Mutations in a helical minibinder against a DUF4369 domain-containing protein from Pedobacter yulinensis

The binder covers a surface of the target formed by strand residues, nearby loops and one face of a helix. The target is a DUF4369 domain-containing protein from Pedobacter yulinensis, possibly a single domain of it, and the binder is a 79-residue design with two helices. All structures and effects described here come from computation, not experiment.

Target sequence: MTVKTIRCYVLLSVIISIGLGCKKAVQVQPPVKGDLKINLLGNMVPQTFDIENGMFAVIQFKGSHLKYRFDLNRIDANYYVGLLAAAQKTSTTIKVYVTKQTEIVSMEK

Starting binder sequence: NMMLKILKKIRDILKKIRDKVGYRLLETYIKNSEVKDESEEGKKRKKMYNKEIKILRKENRTLKRMIDQLTILIDELDN

Structure prediction before any mutation:
């Protein structure tokens, strides 16, 4: 156990204690479900992967300058990241569906 | 306000840790997808990566919760 690890653990414990003493309410807002239109982006070849806010994979596809977000905390993320990684490695297409123009909802071989 | 500055700095540190956990999570998903599970060694490696994924997701959720709590406190003190 390194000094850096001990410092991180102590810091996290302090933050937990402060959080418990705070006004509790992240008000659970109902998720906005729903009526978001799902659009077919197309048959895309993944080019690069990055991270946004520790929570989203940011994918750039060949032929597009736009960056697309995929939620890494989804239950099905293991499967979809596998599809992305395989397609990137083999330079093959996957069919990508998005909402809000840039949020990846699903993908198909 | 000194208290506000300290809280914002702590939140920034937590966000940096969250980002590192996020990179490790993405990396681990990719490594897991590259393992062929036809052999006992491959099955063992997949189990190892799946276990690490579960740990990293839990850490990420905990960090998100802590950052959210700090954000609520910061917003109240800033108002």
């Amino acid at each position: 156990m390194t000094v850096k690890t001990i410092r991180c653990y102590v810091l996290l414990s302090v933050i937990i204690s402060i959080g418990l003493g705070c006004k509790k309410a992240v008000q659970v807002q109902p998720p906005v479900k729903g009526d978001l239109k799902i659009n077919l982006l197309g048959n895309m070849v993944p080019q690069t992967f990055d991270i946004e806010n520790g929570m989203f994979a940011v994918i750039q596809f060949k032929g597009s300058h736009l960056k697309y977000r995929f939620d890494l905390n989804r239950i099905d993320a293991n499967y979809y990241v596998g599809l992305l990684a395989a397609a990137q490695k083999t330079s093959t297409t996957i069919k990508v569906y998005v909402t809000k123009q840039t949020e990846i909802v699903s993908m198909e071989k | 306000n000194m208290m506000l500055k300290i809280l914002k700095k702590i939140r920034d540190i937590l966000k940096k840790i969250r980002d590192k956990v996020g990179y490790r999570l993405l990396e681990t998903y990719i490594k897991n997808s590259e393992v062929k599970d036809e052999s006992e060694e491959g099955k063992k490696r997949k189990k190892m990566y799946n276990k690490e994924i579960k740990i990293l997701r839990k850490e990420n959720r905990t960090l998100k919760r802590m950052i959210d709590q700090l954000t609520i406190l910061i917003d109240e003190l800033d108002n």

Initially, L26, Y29 and I30 of the binder's first helix lie against target F49, I51, L72 and the helix spanning A77 to A85. Binder R18, D19, R57 and N60 hydrogen-bond to the backbone of the target loops. All mutations are in the binder, and each mutant is compared with the reference, the most favorable design up to that point.

L25->G with L70->F is predicted to be strongly deleterious. No reliable complex is obtained. L25 only grazes target L72 and N73, and L70, in the second helix, has no stable contact, so the contacts explain little; glycine may weaken the first helix.

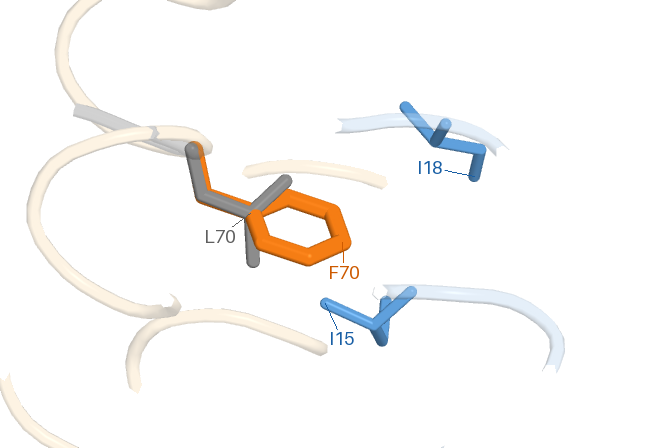
L70->F overlaid on the reference pose near target I15 and I18, with the old side chain gray, the new one orange and target residues blue. In every panel, a dashed line is a polar contact in that particular model; the discussion ignores those that don't recur across predictions.

With L26->G and I72->T, computed binding goes down sharply. The binder cannot be placed with confidence. Binder I72 has no lasting contact, whereas L26 rests on target I51 and L72, so removing this hydrophobic side chain is the likelier cause.

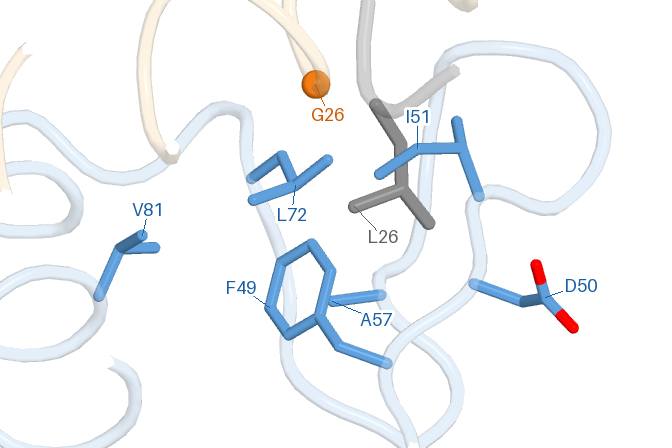
L26->G with target F49, I51, A57, L72 and V81.

G22->Q with L26->Y has a large negative predicted effect. The binding mode becomes uncertain. G22 sits close to target I51, G54 and L72, where glutamine may not fit, and tyrosine would bring a hydroxyl into the nonpolar site of L26.

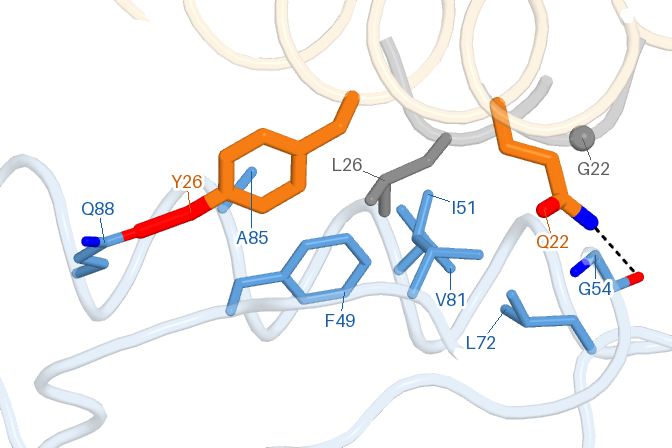
G22->Q and L26->Y with target F49, I51, G54, L72 and V81.

L25->K with Y29->I is predicted to be highly deleterious. No dependable pose emerges. L25 is peripheral, but Y29 hydrogen-bonds to the backbone of target L72 and lies against L72, A77, N78 and V81. Isoleucine has neither that reach nor the hydroxyl.

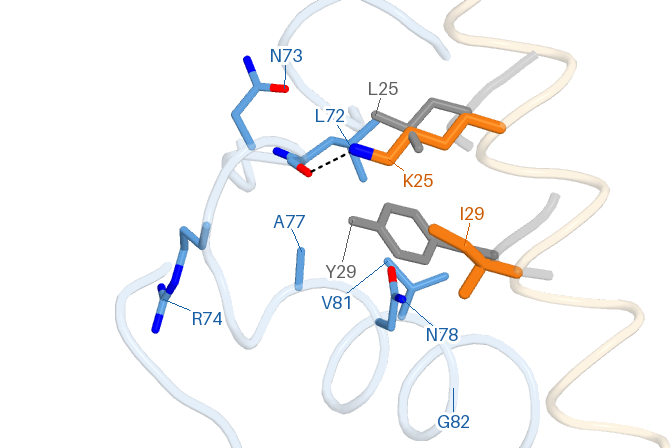
L25->K and Y29->I with target L72, N73, A77, N78 and V81.

R18->Q with N32->D is predicted to be neutral. Q18 gives up the backbone hydrogen bond to target N53 and leans on G54 and M55 instead. D32 keeps the bond to target N78, while binder N50 loses its own, suggesting that these edge interactions have some latitude.

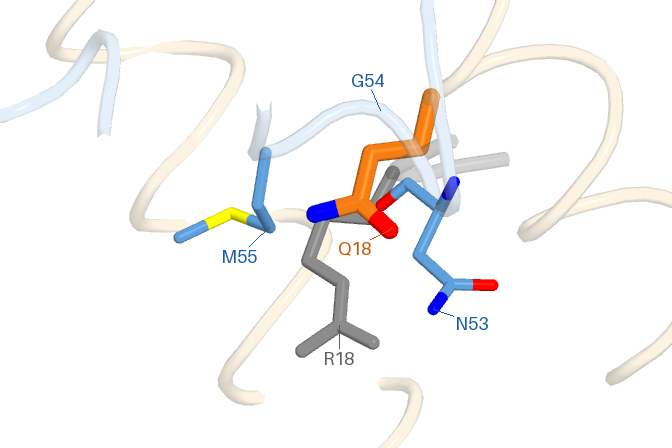
R18->Q with target N53, G54 and M55.

For L26->M with K31->Y, computed binding goes up. M26 retains target I51 and L72 and also reaches F49, and binder I30 gains target V81, although binder N32 and N50 lose their bonds to N78. Position 31 makes no stable contact before or after, so fuller hydrophobic packing is the plausible explanation. Both mutations enter the reference.

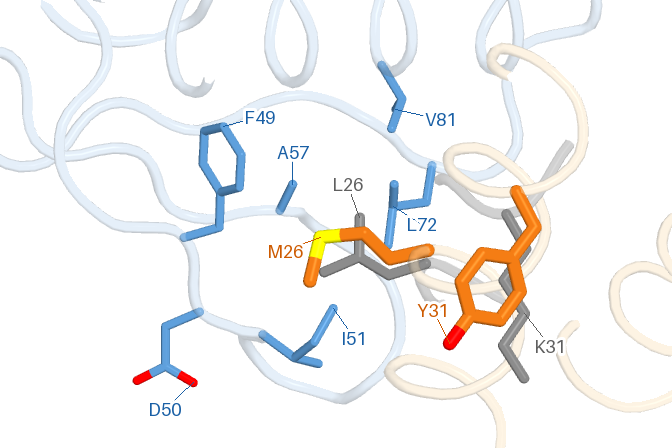
L26->M and K31->Y with target F49, I51, A57, L72 and V81.

The predicted effect of E34->L with I53->V is strongly negative. L34 exchanges a marginal contact with target K89 for A85 and A86, and V53 loses a faint contact with target N78. The binder shifts: S33 engages target N78 and G82, but I30 leaves target V81 and R57 loses its bond to target N73. The new contacts apparently do not compensate.

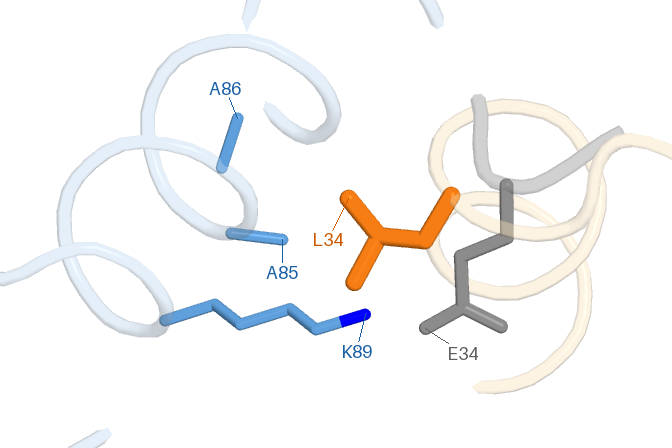
E34->L with target A85, A86 and K89.

G22->K with Y23->E is predicted to be deleterious. K22 forms a salt bridge with target E52, but in a different pose. E23 loses the tyrosine's hydrogen bond to target D50 and its contact with I51. Crowding at position 22 or an acid near D50 could be responsible.

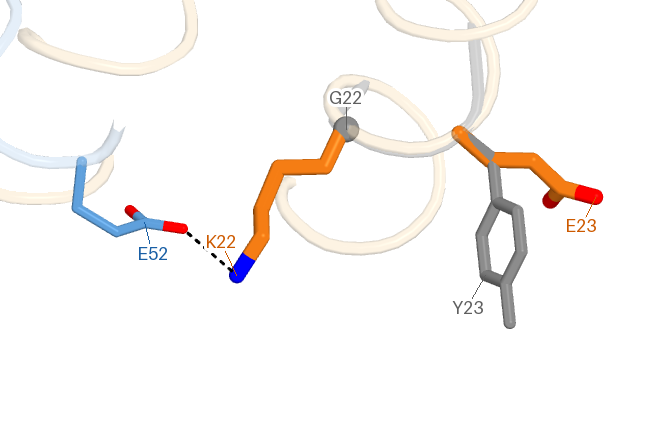
G22->K and Y23->E with target E52, the old binder overlaid on the new pose.

Computed binding goes down steeply for G22->R with E76->Q. No trustworthy complex results. E76 has no persistent target contact, which again suggests that a long side chain cannot be accommodated where G22 approaches the target.

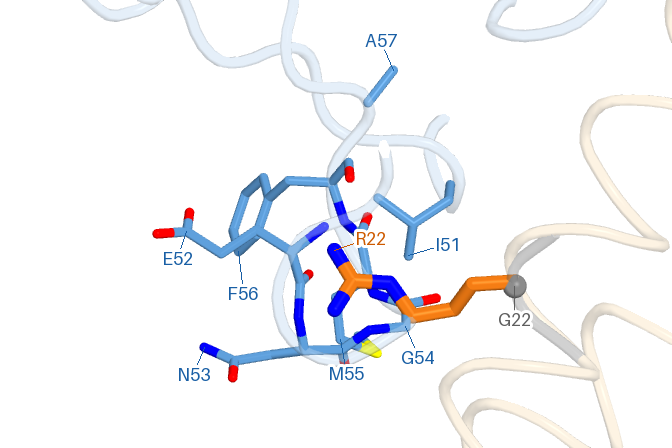
G22->R overlaid on the reference pose, with target I51, E52, N53, G54 and M55.

I13->V with R18->E is predicted to be very deleterious. Position 13 stays out of contact. E18 still touches target N53 but loses G54 and the backbone hydrogen bond. Because the Q18 mutant tolerates losing that bond, the negative charge, near target E52, is a more plausible cause, though V13 may contribute.

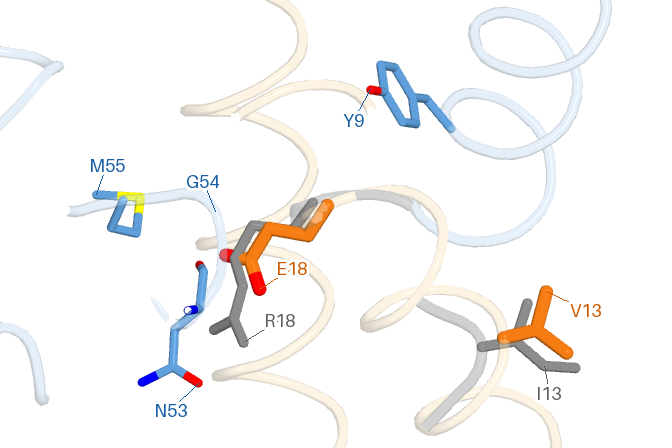
I13->V and R18->E with target Y9, N53, G54 and M55.

R24->D with Y29->M has a negative predicted effect. Neither residue at 24 engages the target. M29 keeps target A77, N78 and V81 but loses both the contact and the hydrogen bond with L72. The binder shifts, M26 also leaves L72, and the R57 bond moves from target N73 to L72. Tyrosine thus seems to hold its neighbors in register.

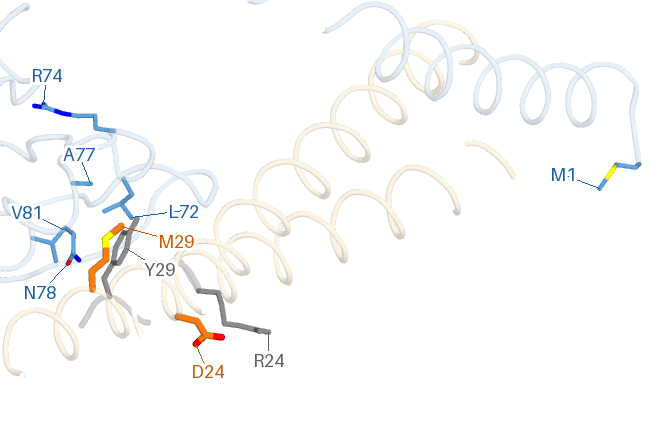
R24->D and Y29->M with target L72, R74, A77, N78 and V81.

With N32->L and E59->Y, computed binding goes down markedly. L32 sits more closely against target N78, the previously free position 59 brushes target I6, and binder R57 gains contact with target N73. These small gains do not explain the decline.

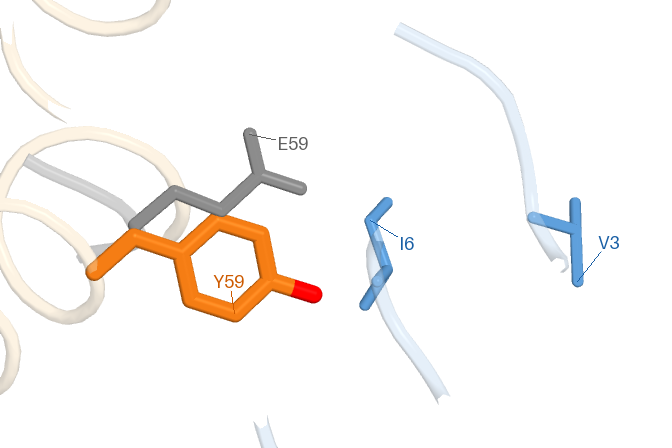
E59->Y with target V3 and I6.

Y29->D with M66->P is predicted to be severely deleterious. The complex is no longer reliably modelled. Aspartate puts a short, charged group in place of the ring beside target L72 and V81. Proline probably disrupts the second helix, where M66 touches target Y9, so either could suffice.

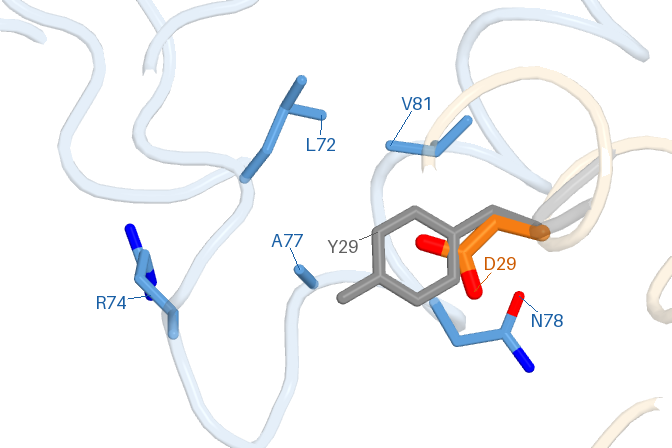
Y29->D overlaid on the reference pose, with target L72, A77, N78 and V81.

The predicted effect of R18->Y with R57->K is neutral. In a shifted pose, Y18 preserves the backbone bond to target N53 and extends its contacts to M55. K57 loses arginine's bonds to the backbone of target N73 and R74 and its contact with I75. The gain and loss may cancel.

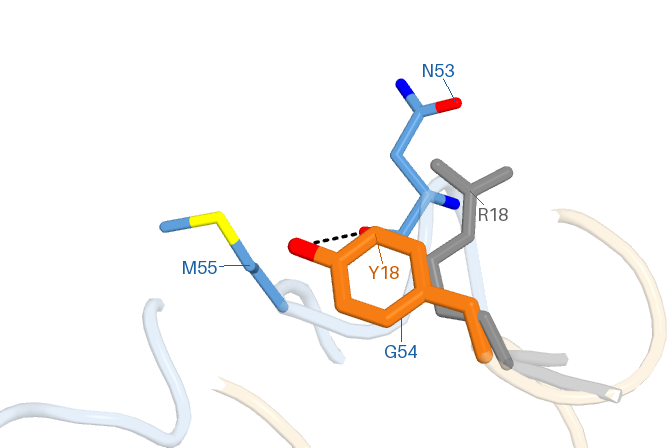
R18->Y with target N53, G54 and M55.

Y23->L with M26->F is predicted to be beneficial. L23 gives up the bond to target D50 and only skims I51, while F26 adds target A57 and V81 to F49, I51 and L72. The binder shifts, and N32 regains its bond to target N78. The ring probably fills the hydrophobic site more completely, and unlike tyrosine brings no hydroxyl. This mutant becomes the reference.

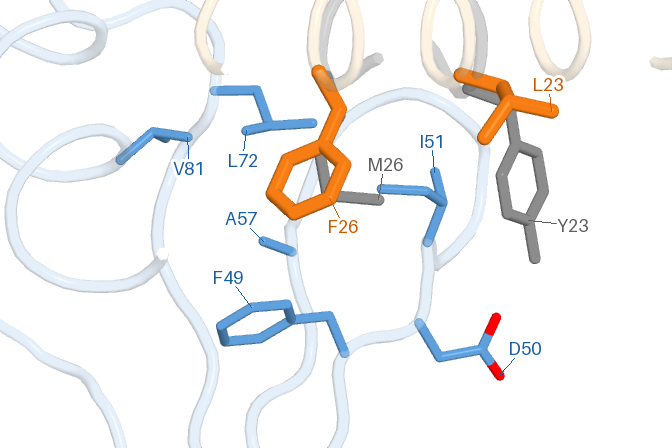
Y23->L and M26->F with target F49, D50, I51, A57, L72 and V81.

D19->L with L23->M leaves computed binding about unchanged. D19 by now only grazes target N53 and G54. Both new side chains settle against target I51 as the pose shifts, so extra nonpolar contact at this edge appears to add little.

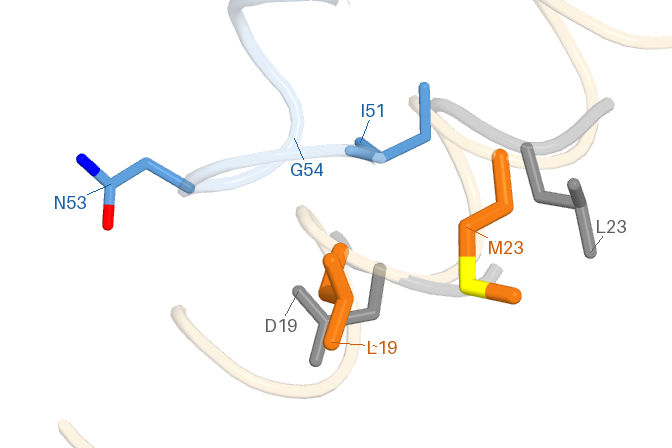
D19->L and L23->M with target I51, N53 and G54.

D19->Q with L73->E has a positive predicted effect. Q19 hydrogen-bonds to the backbone of target I51, N53 and G54 and rests against I51; position 73 remains out of contact. With a shift in pose, binder L23 closes on target I51 and binder E34 forms a salt bridge with target K89. The longer, neutral amide seems suited to a backbone that leucine cannot bond to. Both mutations are carried forward.

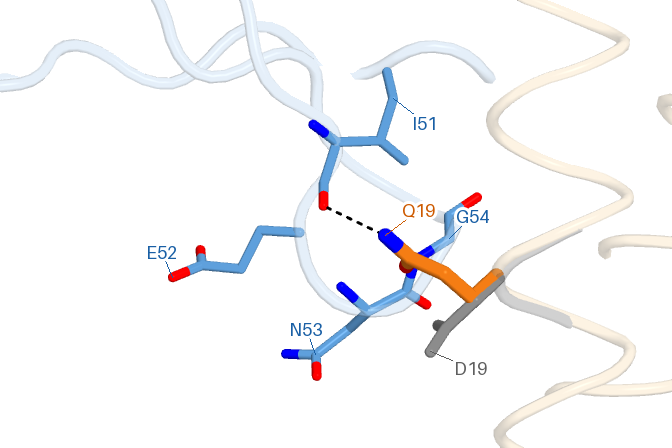
D19->Q with target I51, E52, N53 and G54, the old binder overlaid on the new pose.

R18->K with Y29->E is predicted to be strongly deleterious. No credible pose is found. Lysine keeps the charge beside target N53 and M55, so replacing the ring with an acid against target L72 and V81 is the likelier problem.

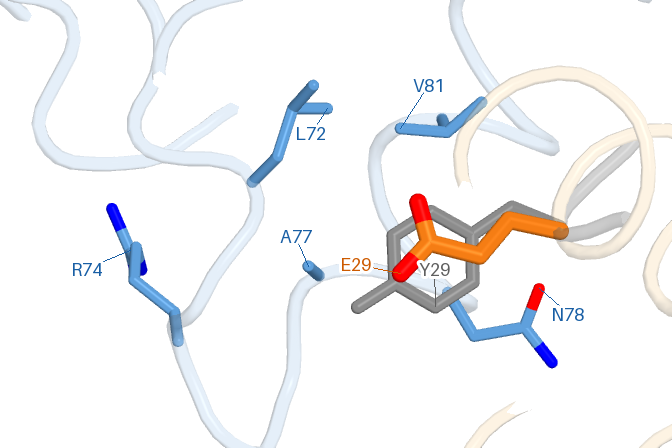
Y29->E overlaid on the reference pose, with target L72, A77, N78 and V81.

For R18->W with Y29->V, computed binding goes down greatly. W18 covers target N53, G54 and M55 without the hydrogen bond. V29 retains target N78 and V81 but loses A77 and both interactions with L72. The binder shifts, and R57 trades its bond to target N73 for L72 and N78. Valine is probably too short to span this site.

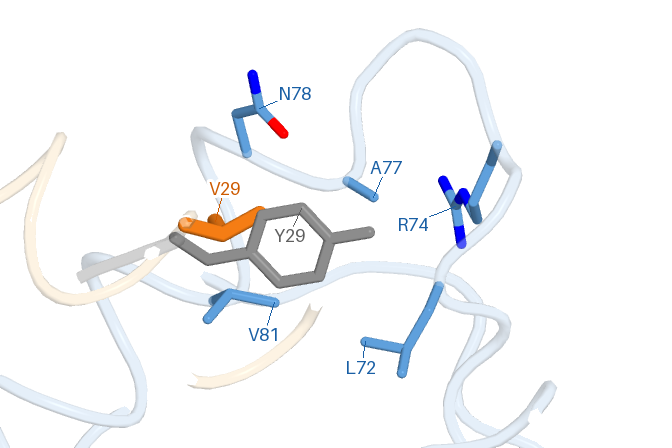
Y29->V with target L72, R74, A77, N78 and V81.

The best design overall carries D19->Q, Y23->L, L26->F, K31->Y and L73->E. Its interface is modelled confidently, and its predicted binding is far better than that of the starting design.

Final binder sequence: NMMLKILKKIRDILKKIRQKVGLRLFETYIYNSEVKDESEEGKKRKKMYNKEIKILRKENRTLKRMIDQLTIEIDELDN

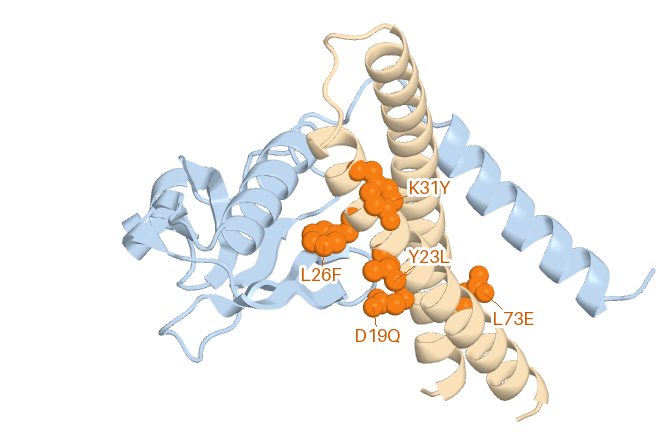
The final complex, with the target pale blue, the binder pale orange and side chains that differ from the start as orange spheres.

Since mutations come in pairs, individual roles remain inferences. The predictions favor a large nonpolar side chain at binder position 26, best phenylalanine, against target F49, I51, A57, L72 and V81. They favor tyrosine at 29, which combines packing with a bond to the target L72 backbone; every mutant replacing it fares worse. Around this core, they favor binder Q19 bonding to the target backbone from I51 to G54, hydrophobic residues at 23 and 30, and binder E34 opposite target K89. Binder R57 and N60 add backbone bonds, and position 18 tolerates arginine, glutamine or tyrosine. They disfavor long side chains in place of G22, acids at 18, 23 or 29, glycine or tyrosine at 26, and glycine or proline substitutions within the helices.